Lecture notes: reading a designed interface on the UPF0102 protein DCZ38_02115

The target is the bacterial protein DCZ38_02115, a member of UPF0102, a family named as uncharacterised; the chain used here may be one domain of it. The binder is a minibinder, a small single chain of 64 residues that places two of its helices, helix 1 and helix 3, and parts of its loops against the target. Every structure and every outcome below was computed, from predicted complexes and scores of their interfaces, and none was measured in an experiment.

Target sequence: MLSSKQKIGKEIENLACAYLQQRGLRLIVANYPCKVGEVDLIMSDDQTLVFIEVRYRKNFNYGDGAATVDKNKQRRIIKAATYYLQECNLYDKVLCRFDIVAVSGVSKYELDWIKDAFWVKW

Starting binder sequence: MKRELLSAGEFLKYIVQLYLAGIDPKELSQDDKDDIVDNYNLHKEKFTPNQRKGIEELIKKMKQ

Structure prediction before any mutation:
Amino acid sequence: MLSSKQKIGKEIENLACAYLQQRGLRLIVANYPCKVGEVDLIMSDDQTLVFIEVRYRKNFNYGDGAATVDKNKQRRIIKAATYYLQECNLYDKVLCRFDIVAVSGVSKYELDWIKDAFWVKW
Amino acid sequence: MKRELLSAGEFLKYIVQLYLAGIDPKELSQDDKDDIVDNYNLHKEKFTPNQRKGIEELIKKMKQ
Repeated sequence: MLSSKQKIGKEIENLACAYLQQRGLRLIVANYPCKVGEVDLIMSDDQTLVFIEVRYRKNFNYGDGAATVDKNKQRRIIKAATYYLQECNLYDKVLCRFDIVAVSGVSKYELDWIKDAFWVKW
Repeated sequence: MKRELLSAGEFLKYIVQLYLAGIDPKELSQDDKDDIVDNYNLHKEKFTPNQRKGIEELIKKMKQ
């Protein structure tokens, strides 16, 4: 594992967290781990619990669509979110959603907050 | 669902659990299907567009 890669990932996550806090969200937990997946940020938006995936693209000029998280990644995030909700009985009765923060650039980061980015599909 | 009415949060959690369990919507009992419709109609104004779309897709498939 490259230490510079870990450093950039942590920096990007911290930027996303600060960006969202400035817009009224409150941090509950960062880097929530569980055996079935992980959630980068869990925050509250008033009475709504928000599960956030932070994505980084170094070359924003040649980047993908900001809203794209593959189905397998979405499923893992959803699994981790349900595990979190089960552990925190107090939040069973709150609304929840899944957001993406796409971060791009190298020295000057641009952040794109995609609210309600995905949910379960049949 | 044993209970007819859940909170909006409980209902969303239940729907996600059905998805993760791989439940075939057509094989839900009629009581479960009725409960899903009732809870959705009770709470739908509270849901995001993607949540509504997902639940409405489930309801549509329950009828196939």

The site on the target combines several kinds of surface. A helix offers Arg75, Ile78, Lys79 and Thr82, and a strand offers Cys96 and Arg97. One loop runs from Tyr91 to Leu95, with acidic Asp92 in it, and another runs from Asp116 to Trp122, with the large aromatic rings of Trp119 and Trp122. The site therefore presents greasy rings, charges of both signs and exposed backbone, all close together.

The starting binder meets these features in distinct places. On its helix 1, Glu10 and Lys13 lie at the target's Asp92, Leu12 and Ile15 at Trp119, Val16 at Trp119 and Val120, Leu18 at Trp122, and Tyr19 at Val120 and Trp122. Leu20 reaches the target's helix, and its backbone hydrogen-bonds to Arg75. On helix 3, Asn50 bonds with Asp116, Gln51 with the backbone of Cys96, and Glu57 and Lys61 with the backbone of Trp122, while Ile55 rests on Trp119 and Leu58 on Trp122. This design is the first incumbent. For each mutant, try to guess the outcome from the mutations before reading on.

The first mutant is Tyr19Val/Pro49Asp, with one mutation in helix 1 and one in helix 3. It is far less likely to bind, by the model, and the incumbent stays. Val19 still touches the target's Val120 and Trp122, but with a much smaller side chain and no ring. Residue 49 has only slight contact with Asp116 before and after. Contacts to the target's tryptophans also disappear elsewhere, from the binder's Ile15, Ile55 and Glu57. The loss of tyrosine's bulk probably contributes, though the pair cannot show how much belongs to each mutation.

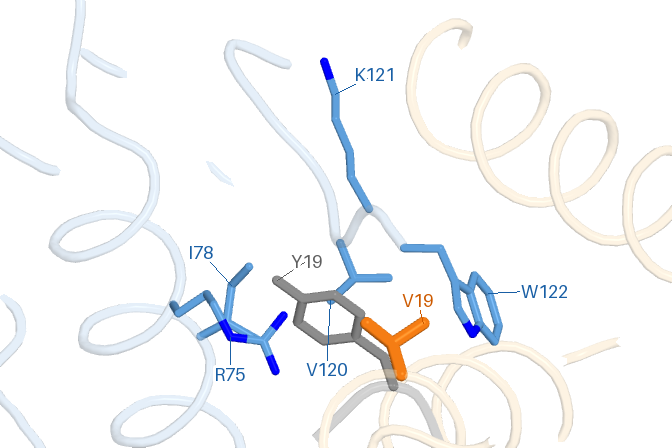
Close-up of Tyr19Val, with the old side chain in gray, the new one in orange and the target's Arg75, Ile78, Val120, Lys121 and Trp122 in blue. Each close-up shows one of several predicted models, with close polar atoms joined by dashes; the text goes by what most predictions agree on, which may be fewer bonds.

The next mutant is Ala8Val/Leu58Gln, which changes the start of helix 1 and a greasy position in helix 3. It comes out far behind the incumbent in the prediction and is dropped. Gln58 keeps its place against the target's Trp122, adds Lys121, and even hydrogen-bonds to the backbone of Trp122. Yet the whole binder shifts in its predicted position, and Ile15 and Val16 lose Trp119. Position 8 has only light contact either way. A likely reason is that a polar side chain replaces a greasy one against an aromatic ring, and the new hydrogen bond does not make up for it.

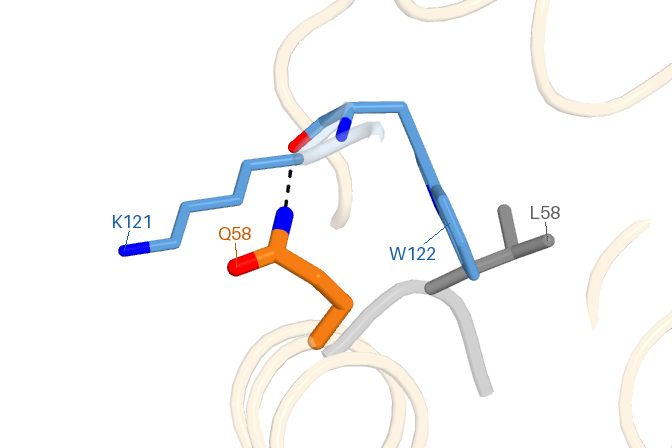
Close-up of Leu58Gln beside the target's Lys121 and Trp122.

Glu10Met/Asn50Asp/Leu58Phe alters both helices at once. This mutant is predicted to be a far poorer binder than the incumbent, which stays. The model gives no placement of it that can be trusted, so there are no new contacts to read. In the incumbent, Glu10 touches the target's Asp92, Asn50 exchanges hydrogen bonds with Asp116, and Leu58 covers Trp122. One plausible contributor is Asn50Asp, which sets a negative charge where the target already has one, but three mutations together leave this open.

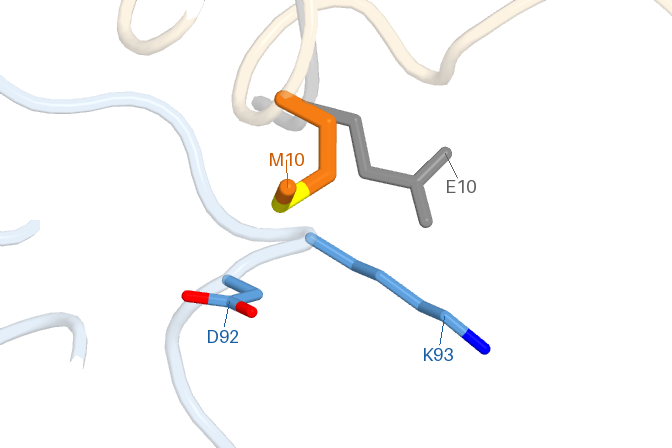
Close-up of Glu10Met, laid onto the earlier design's pose, with the target's Asp92 and Lys93.

Ala8Leu/Glu10Lys/Tyr19Lys places three new side chains along helix 1. It is less likely to bind than the incumbent, by the model, and is not kept. The contacts look respectable: Leu8 now rests on the target's Leu95, Lys10 stays on Asp92 with the opposite charge, and Lys19 still touches Val120 and Trp122 while bonding to the backbone of Lys121. The most natural suspect is the exchange of an aromatic ring for a charged chain at position 19, although the contacts alone do not explain the result.

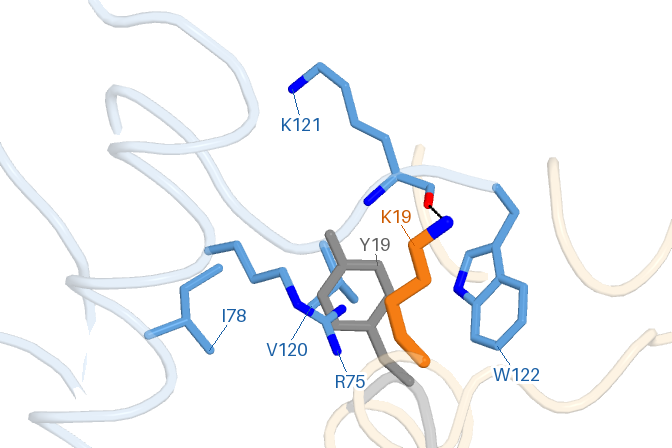
Close-up of Tyr19Lys with the target's Arg75, Ile78, Val120, Lys121 and Trp122.

Gly54Gln stands alone, on the face of helix 3 that looks at the tryptophan loop. The prediction puts it level with the incumbent, so the incumbent is unchanged. Glycine has no side chain and only grazes this loop. Gln54 lies against the target's Trp119, Val120 and Lys121, and its side chain hydrogen-bonds to the backbone of Trp122. In exchange, Asn50 loses its packing on Asp116, which may offset part of the gain.

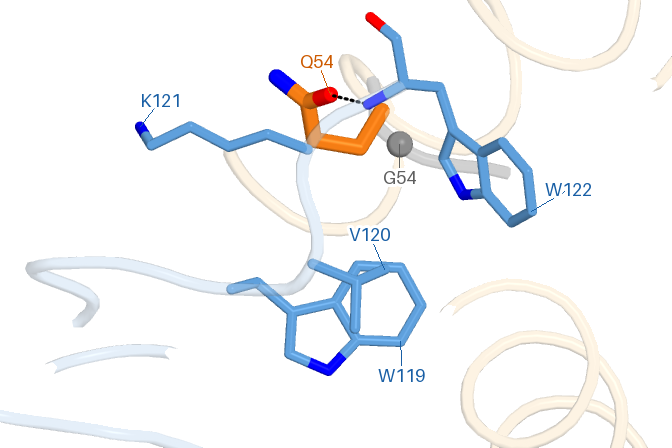
Close-up of Gly54Gln with the target's Trp119, Val120, Lys121 and Trp122.

Gly54Leu tests a greasy side chain at the same position, again on the incumbent with Gly54. It falls far behind in the prediction and is rejected. The model no longer finds a dependable pose, so the contacts cannot say what goes wrong. Leucine and glutamine are similar in size, so the difference may lie in polarity: leucine cannot hydrogen-bond to exposed backbone through its side chain.

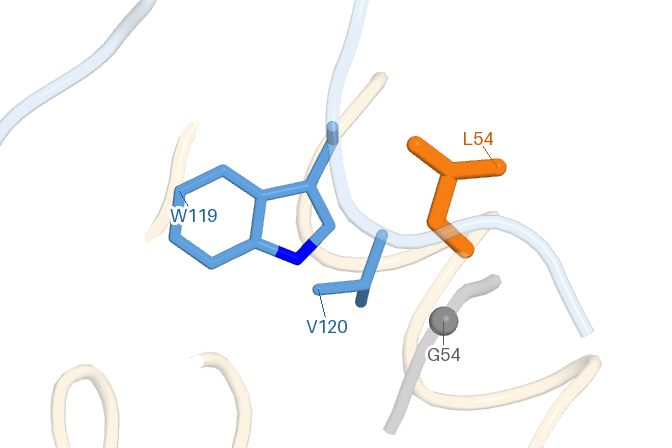
Close-up of Gly54Leu with the target's Trp119 and Val120.

Lys13Ala/Ile23Val/Gly54Gln joins the glutamine to a shortened side chain in helix 1 and a slightly smaller one in the loop after it. This mutant is more likely to bind, by the model, and becomes the incumbent, so all three mutations are carried forward. Lys13 had a salt bridge with the target's Asp92. Ala13 gives that up, but lies against both Tyr91 and Asp92, and its backbone hydrogen-bonds to Tyr91. Residue 23 touches Trp122 only lightly before and after, and Gln54 makes the same contacts as it did alone. Since Gly54Gln by itself made little difference, the gain seems to need Lys13Ala, Ile23Val or the combination. The small alanine may simply allow a closer fit at Tyr91.

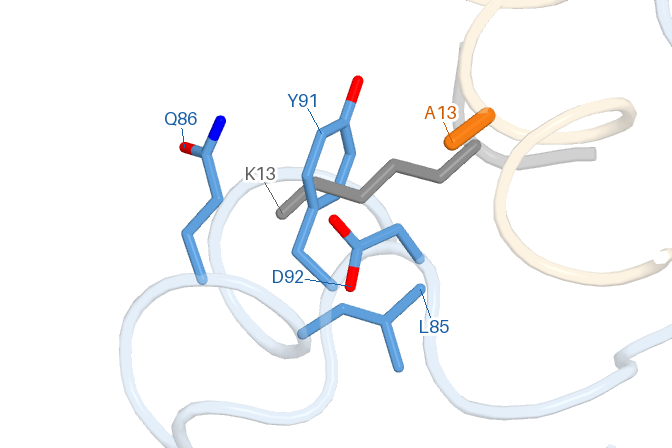
Close-up of Lys13Ala with the target's Leu85, Gln86, Tyr91 and Asp92.

Tyr19Phe/Leu20Met/Pro49Glu comes next. It is predicted to bind less well than the incumbent, which stays. Phe19 keeps the ring and touches the target's Val120, Lys121 and Trp122. Met20 retains the backbone hydrogen bond to Arg75 and its packing on Arg75 and Lys79, and adds Ile78. Glu49 remains at the edge of Asp116. Nothing in these contacts accounts for the loss; two negative charges near each other, Glu49 and Asp116, are one possible cost.

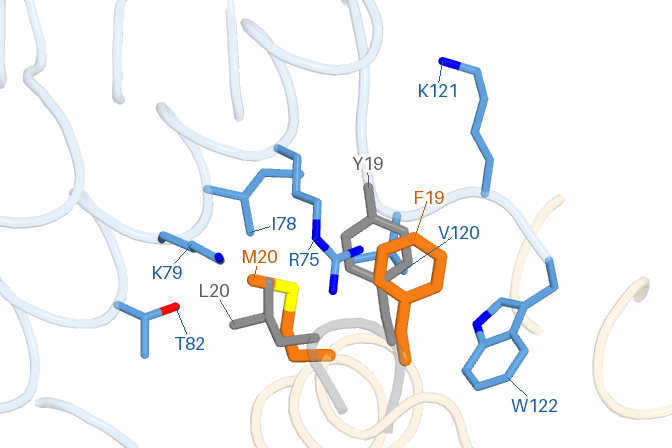
Close-up of Tyr19Phe and Leu20Met with the target's Arg75, Ile78, Lys79, Thr82, Val120, Lys121 and Trp122.

Leu58Trp is a single mutation that swaps leucine for the largest side chain. It comes out far behind in the prediction, and the incumbent holds. Trp58 still lies on the target's Trp122, so this is not a case of a contact simply missing. Its neighbours suffer instead: Leu18 and Pro25 lose Trp122, and Gln54 loses its hydrogen bond to that residue's backbone. The likely reading is that the extra bulk crowds out side chains sharing the same ring.

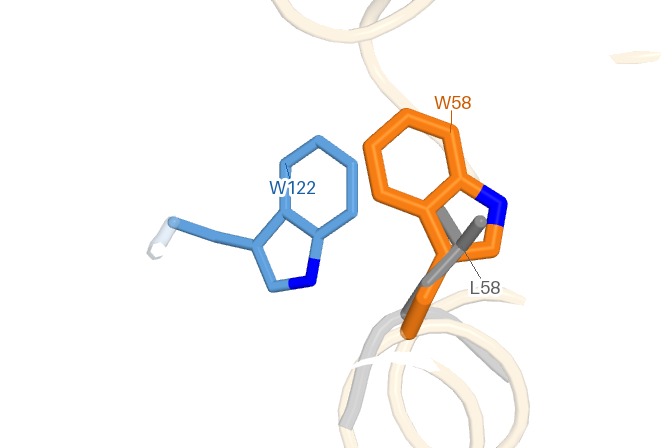
Close-up of Leu58Trp with the target's Trp122.

Ile15Val/Leu20Met/Pro49Glu repeats two mutations seen with Tyr19Phe and pairs them with a trimmed residue in helix 1. It too is less likely to bind than the incumbent, by the model. Val15 still rests on the target's Trp119 and Trp122, Met20 again gains Ile78, and Tyr19 picks up Lys121. The contacts do not explain the drop. Leu20Met and Pro49Glu are common to both mutants, which makes the pair suspect, but neither has been tried alone.

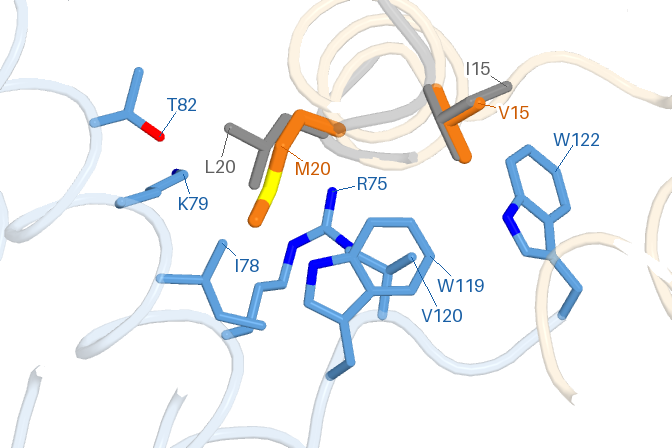
Close-up of Ile15Val and Leu20Met with the target's Arg75, Ile78, Lys79, Thr82, Trp119, Val120 and Trp122.

Val23Leu/Gln54Met returns to two positions changed in the incumbent. The mutant ranks far behind in the prediction and is set aside. Met54 keeps its packing on the target's Trp119, Val120 and Lys121 but loses the hydrogen bond to the backbone of Trp122, and Glu57 also comes away from Trp122. Leu23 touches that tryptophan as lightly as valine did. The missing polar group at position 54 is a reasonable explanation, in line with Gly54Leu, though Val23Leu may share the blame.

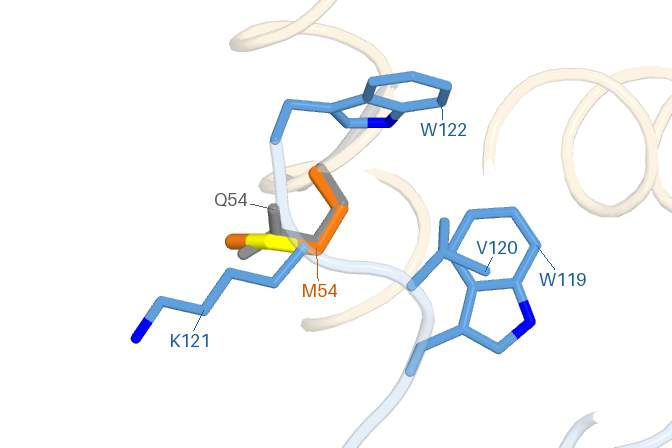
Close-up of Gln54Met with the target's Trp119, Val120, Lys121 and Trp122.

Leu12Phe/Gln17Arg/Leu58Trp brings tryptophan back to position 58 along with two mutations in helix 1. The model rates it about equal to the incumbent, which is retained. Phe12 spreads over the target's Leu95, Cys96 and Trp119, where leucine met Leu95 and Trp119. Arg17 gives up the hydrogen bond to Tyr91 that Gln17 made. Since Leu58Trp alone was far behind, the helix 1 mutations appear to offset its cost. The wider greasy contact of Phe12 may be part of that, but the mutant does not separate it from Gln17Arg.

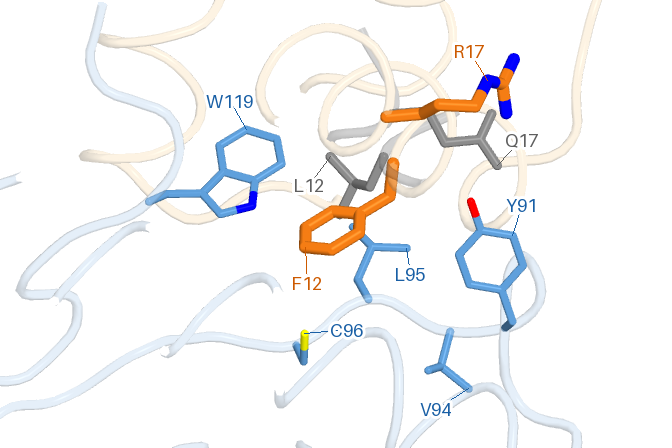
Close-up of Leu12Phe and Gln17Arg with the target's Tyr91, Val94, Leu95, Cys96 and Trp119.

Gly9Lys/Leu20Lys puts two positive charges on helix 1. It is far less likely to bind, by the model, and the incumbent remains. No reliable pose comes out of the prediction. Leu20 in the incumbent sits against the target's Arg75 and Lys79, so Lys20 would bring a positive charge towards two others, a likely source of repulsion. Gly9Lys may matter as well.

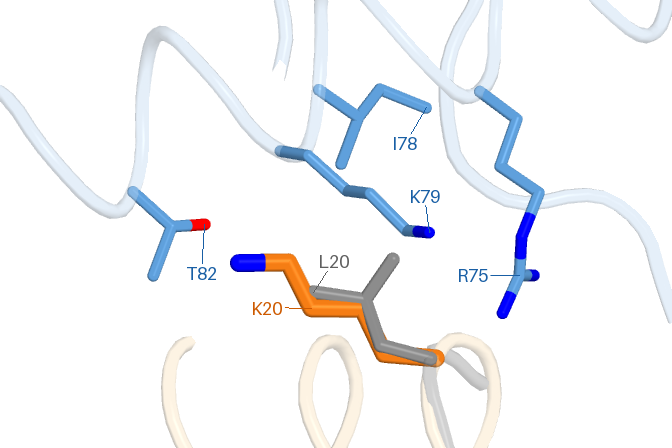
Close-up of Leu20Lys, laid onto the earlier design's pose, with the target's Arg75, Ile78, Lys79 and Thr82.

Glu57Lys reverses a charge on helix 3. The prediction hardly separates it from the incumbent, and it is not adopted. Lys57 stays on the target's Trp122 and adds a hydrogen bond to its backbone. That extra bond brings no clear predicted benefit, and the position seems to accept either charge.

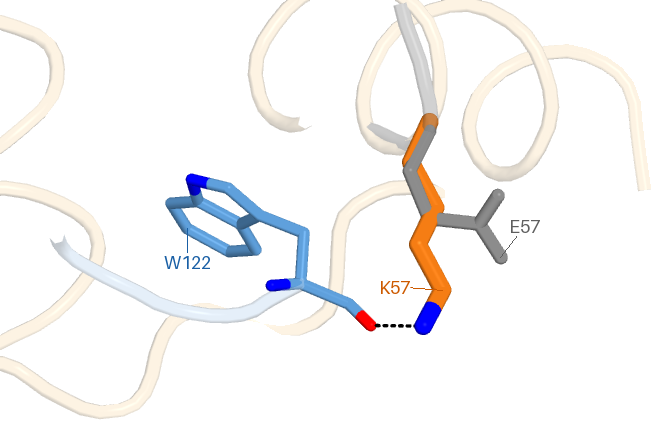
Close-up of Glu57Lys with the target's Trp122.

Gly9Ala is the smallest of changes, adding one methyl group near the start of helix 1. The mutant comes out ahead in the prediction and becomes the new incumbent, carrying Ala9 with the earlier changes. Gly9 only brushes the target's Asp92, Val94 and Leu95, whereas Ala9 settles against Asp92, Lys93 and Val94. A backbone hydrogen bond between Glu10 and Asp92 is lost. Because the mutation is alone, the predicted gain belongs to it, and the small added contact is the probable reason. Alanine also generally favours a helix more than glycine does.

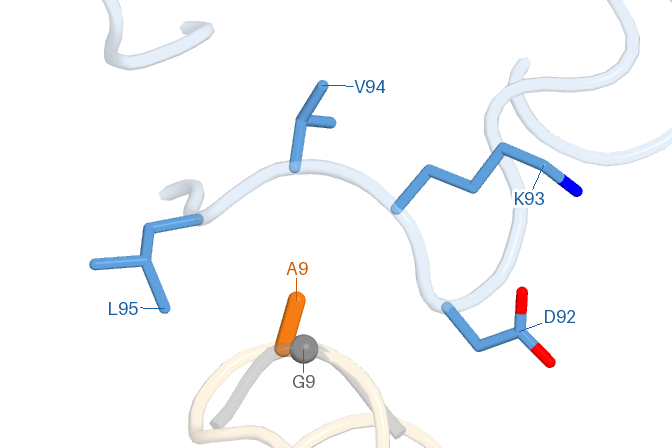
Close-up of Gly9Ala with the target's Asp92, Lys93, Val94 and Leu95.

Glu10Gln/Leu12Gln replaces an acid and a greasy residue in helix 1 with the same polar, neutral side chain. It is more likely to bind than the incumbent, by the model, and takes its place with both mutations. Glu10 had its negative charge close to the target's Asp92; Gln10 keeps the contact without the charge. Gln12 leaves Trp119 for Leu95 and hydrogen-bonds to the backbone of Cys96. Bonds to Tyr91 from Ala13 and Gln17 are lost, while Tyr19 gains a backbone hydrogen bond to Arg75. Relief of the like charges is a sensible reason, but the two mutations are not separated.

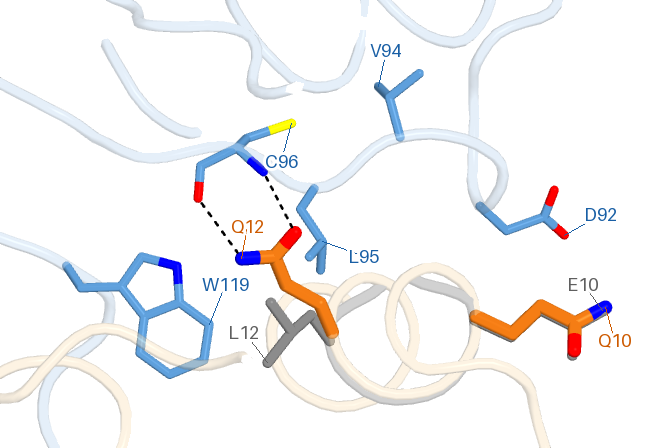
Close-up of Glu10Gln and Leu12Gln with the target's Asp92, Val94, Leu95, Cys96 and Trp119.

This incumbent is the best design overall. It differs from the start by Gly9Ala, Glu10Gln, Leu12Gln, Lys13Ala, Ile23Val and Gly54Gln, and is predicted to be far more likely to bind than the starting design.

Final binder sequence: MKRELLSAAQFQAYIVQLYLAGVDPKELSQDDKDDIVDNYNLHKEKFTPNQRKQIEELIKKMKQ

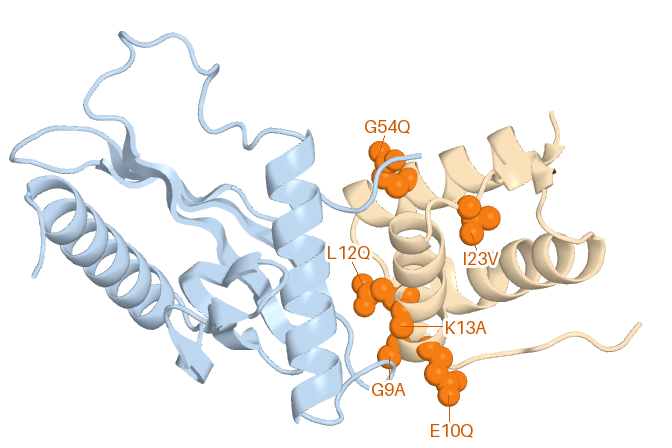
The whole final complex, with the target in pale blue, the binder in pale orange and the side chains that differ from the start as orange spheres.

What does this target want from a binder? The predictions favor a greasy centre around the target's Trp119 and Trp122, served by the binder's Ile15, Val16, Leu18, Ile55 and Leu58. At position 58 leucine looks best: tryptophan alone falls far behind, and glutamine and phenylalanine fail in company with other mutations. Tyr19 is also worth keeping, since valine, lysine and phenylalanine all lose there, though never alone. Leu20 suits the target's helix; lysine and methionine both lose in combinations, and a positive charge near Arg75 and Lys79 is best avoided.

Around this centre, the predictions favor polar side chains that can reach exposed backbone. Gln54 does so at Trp122, while leucine there is far worse and methionine fares badly beside Val23Leu. Gln12 does so at Cys96, as part of a winning pair. Such a bond is no guarantee, as Leu58Gln shows. Near Asp92 the favored side chains are small or neutral: Ala9 on its own evidence, Gln10 and Ala13 within combinations. Extra negative charge near Asp92 or Asp116 is a risk to avoid, though no mutant here isolates that cost.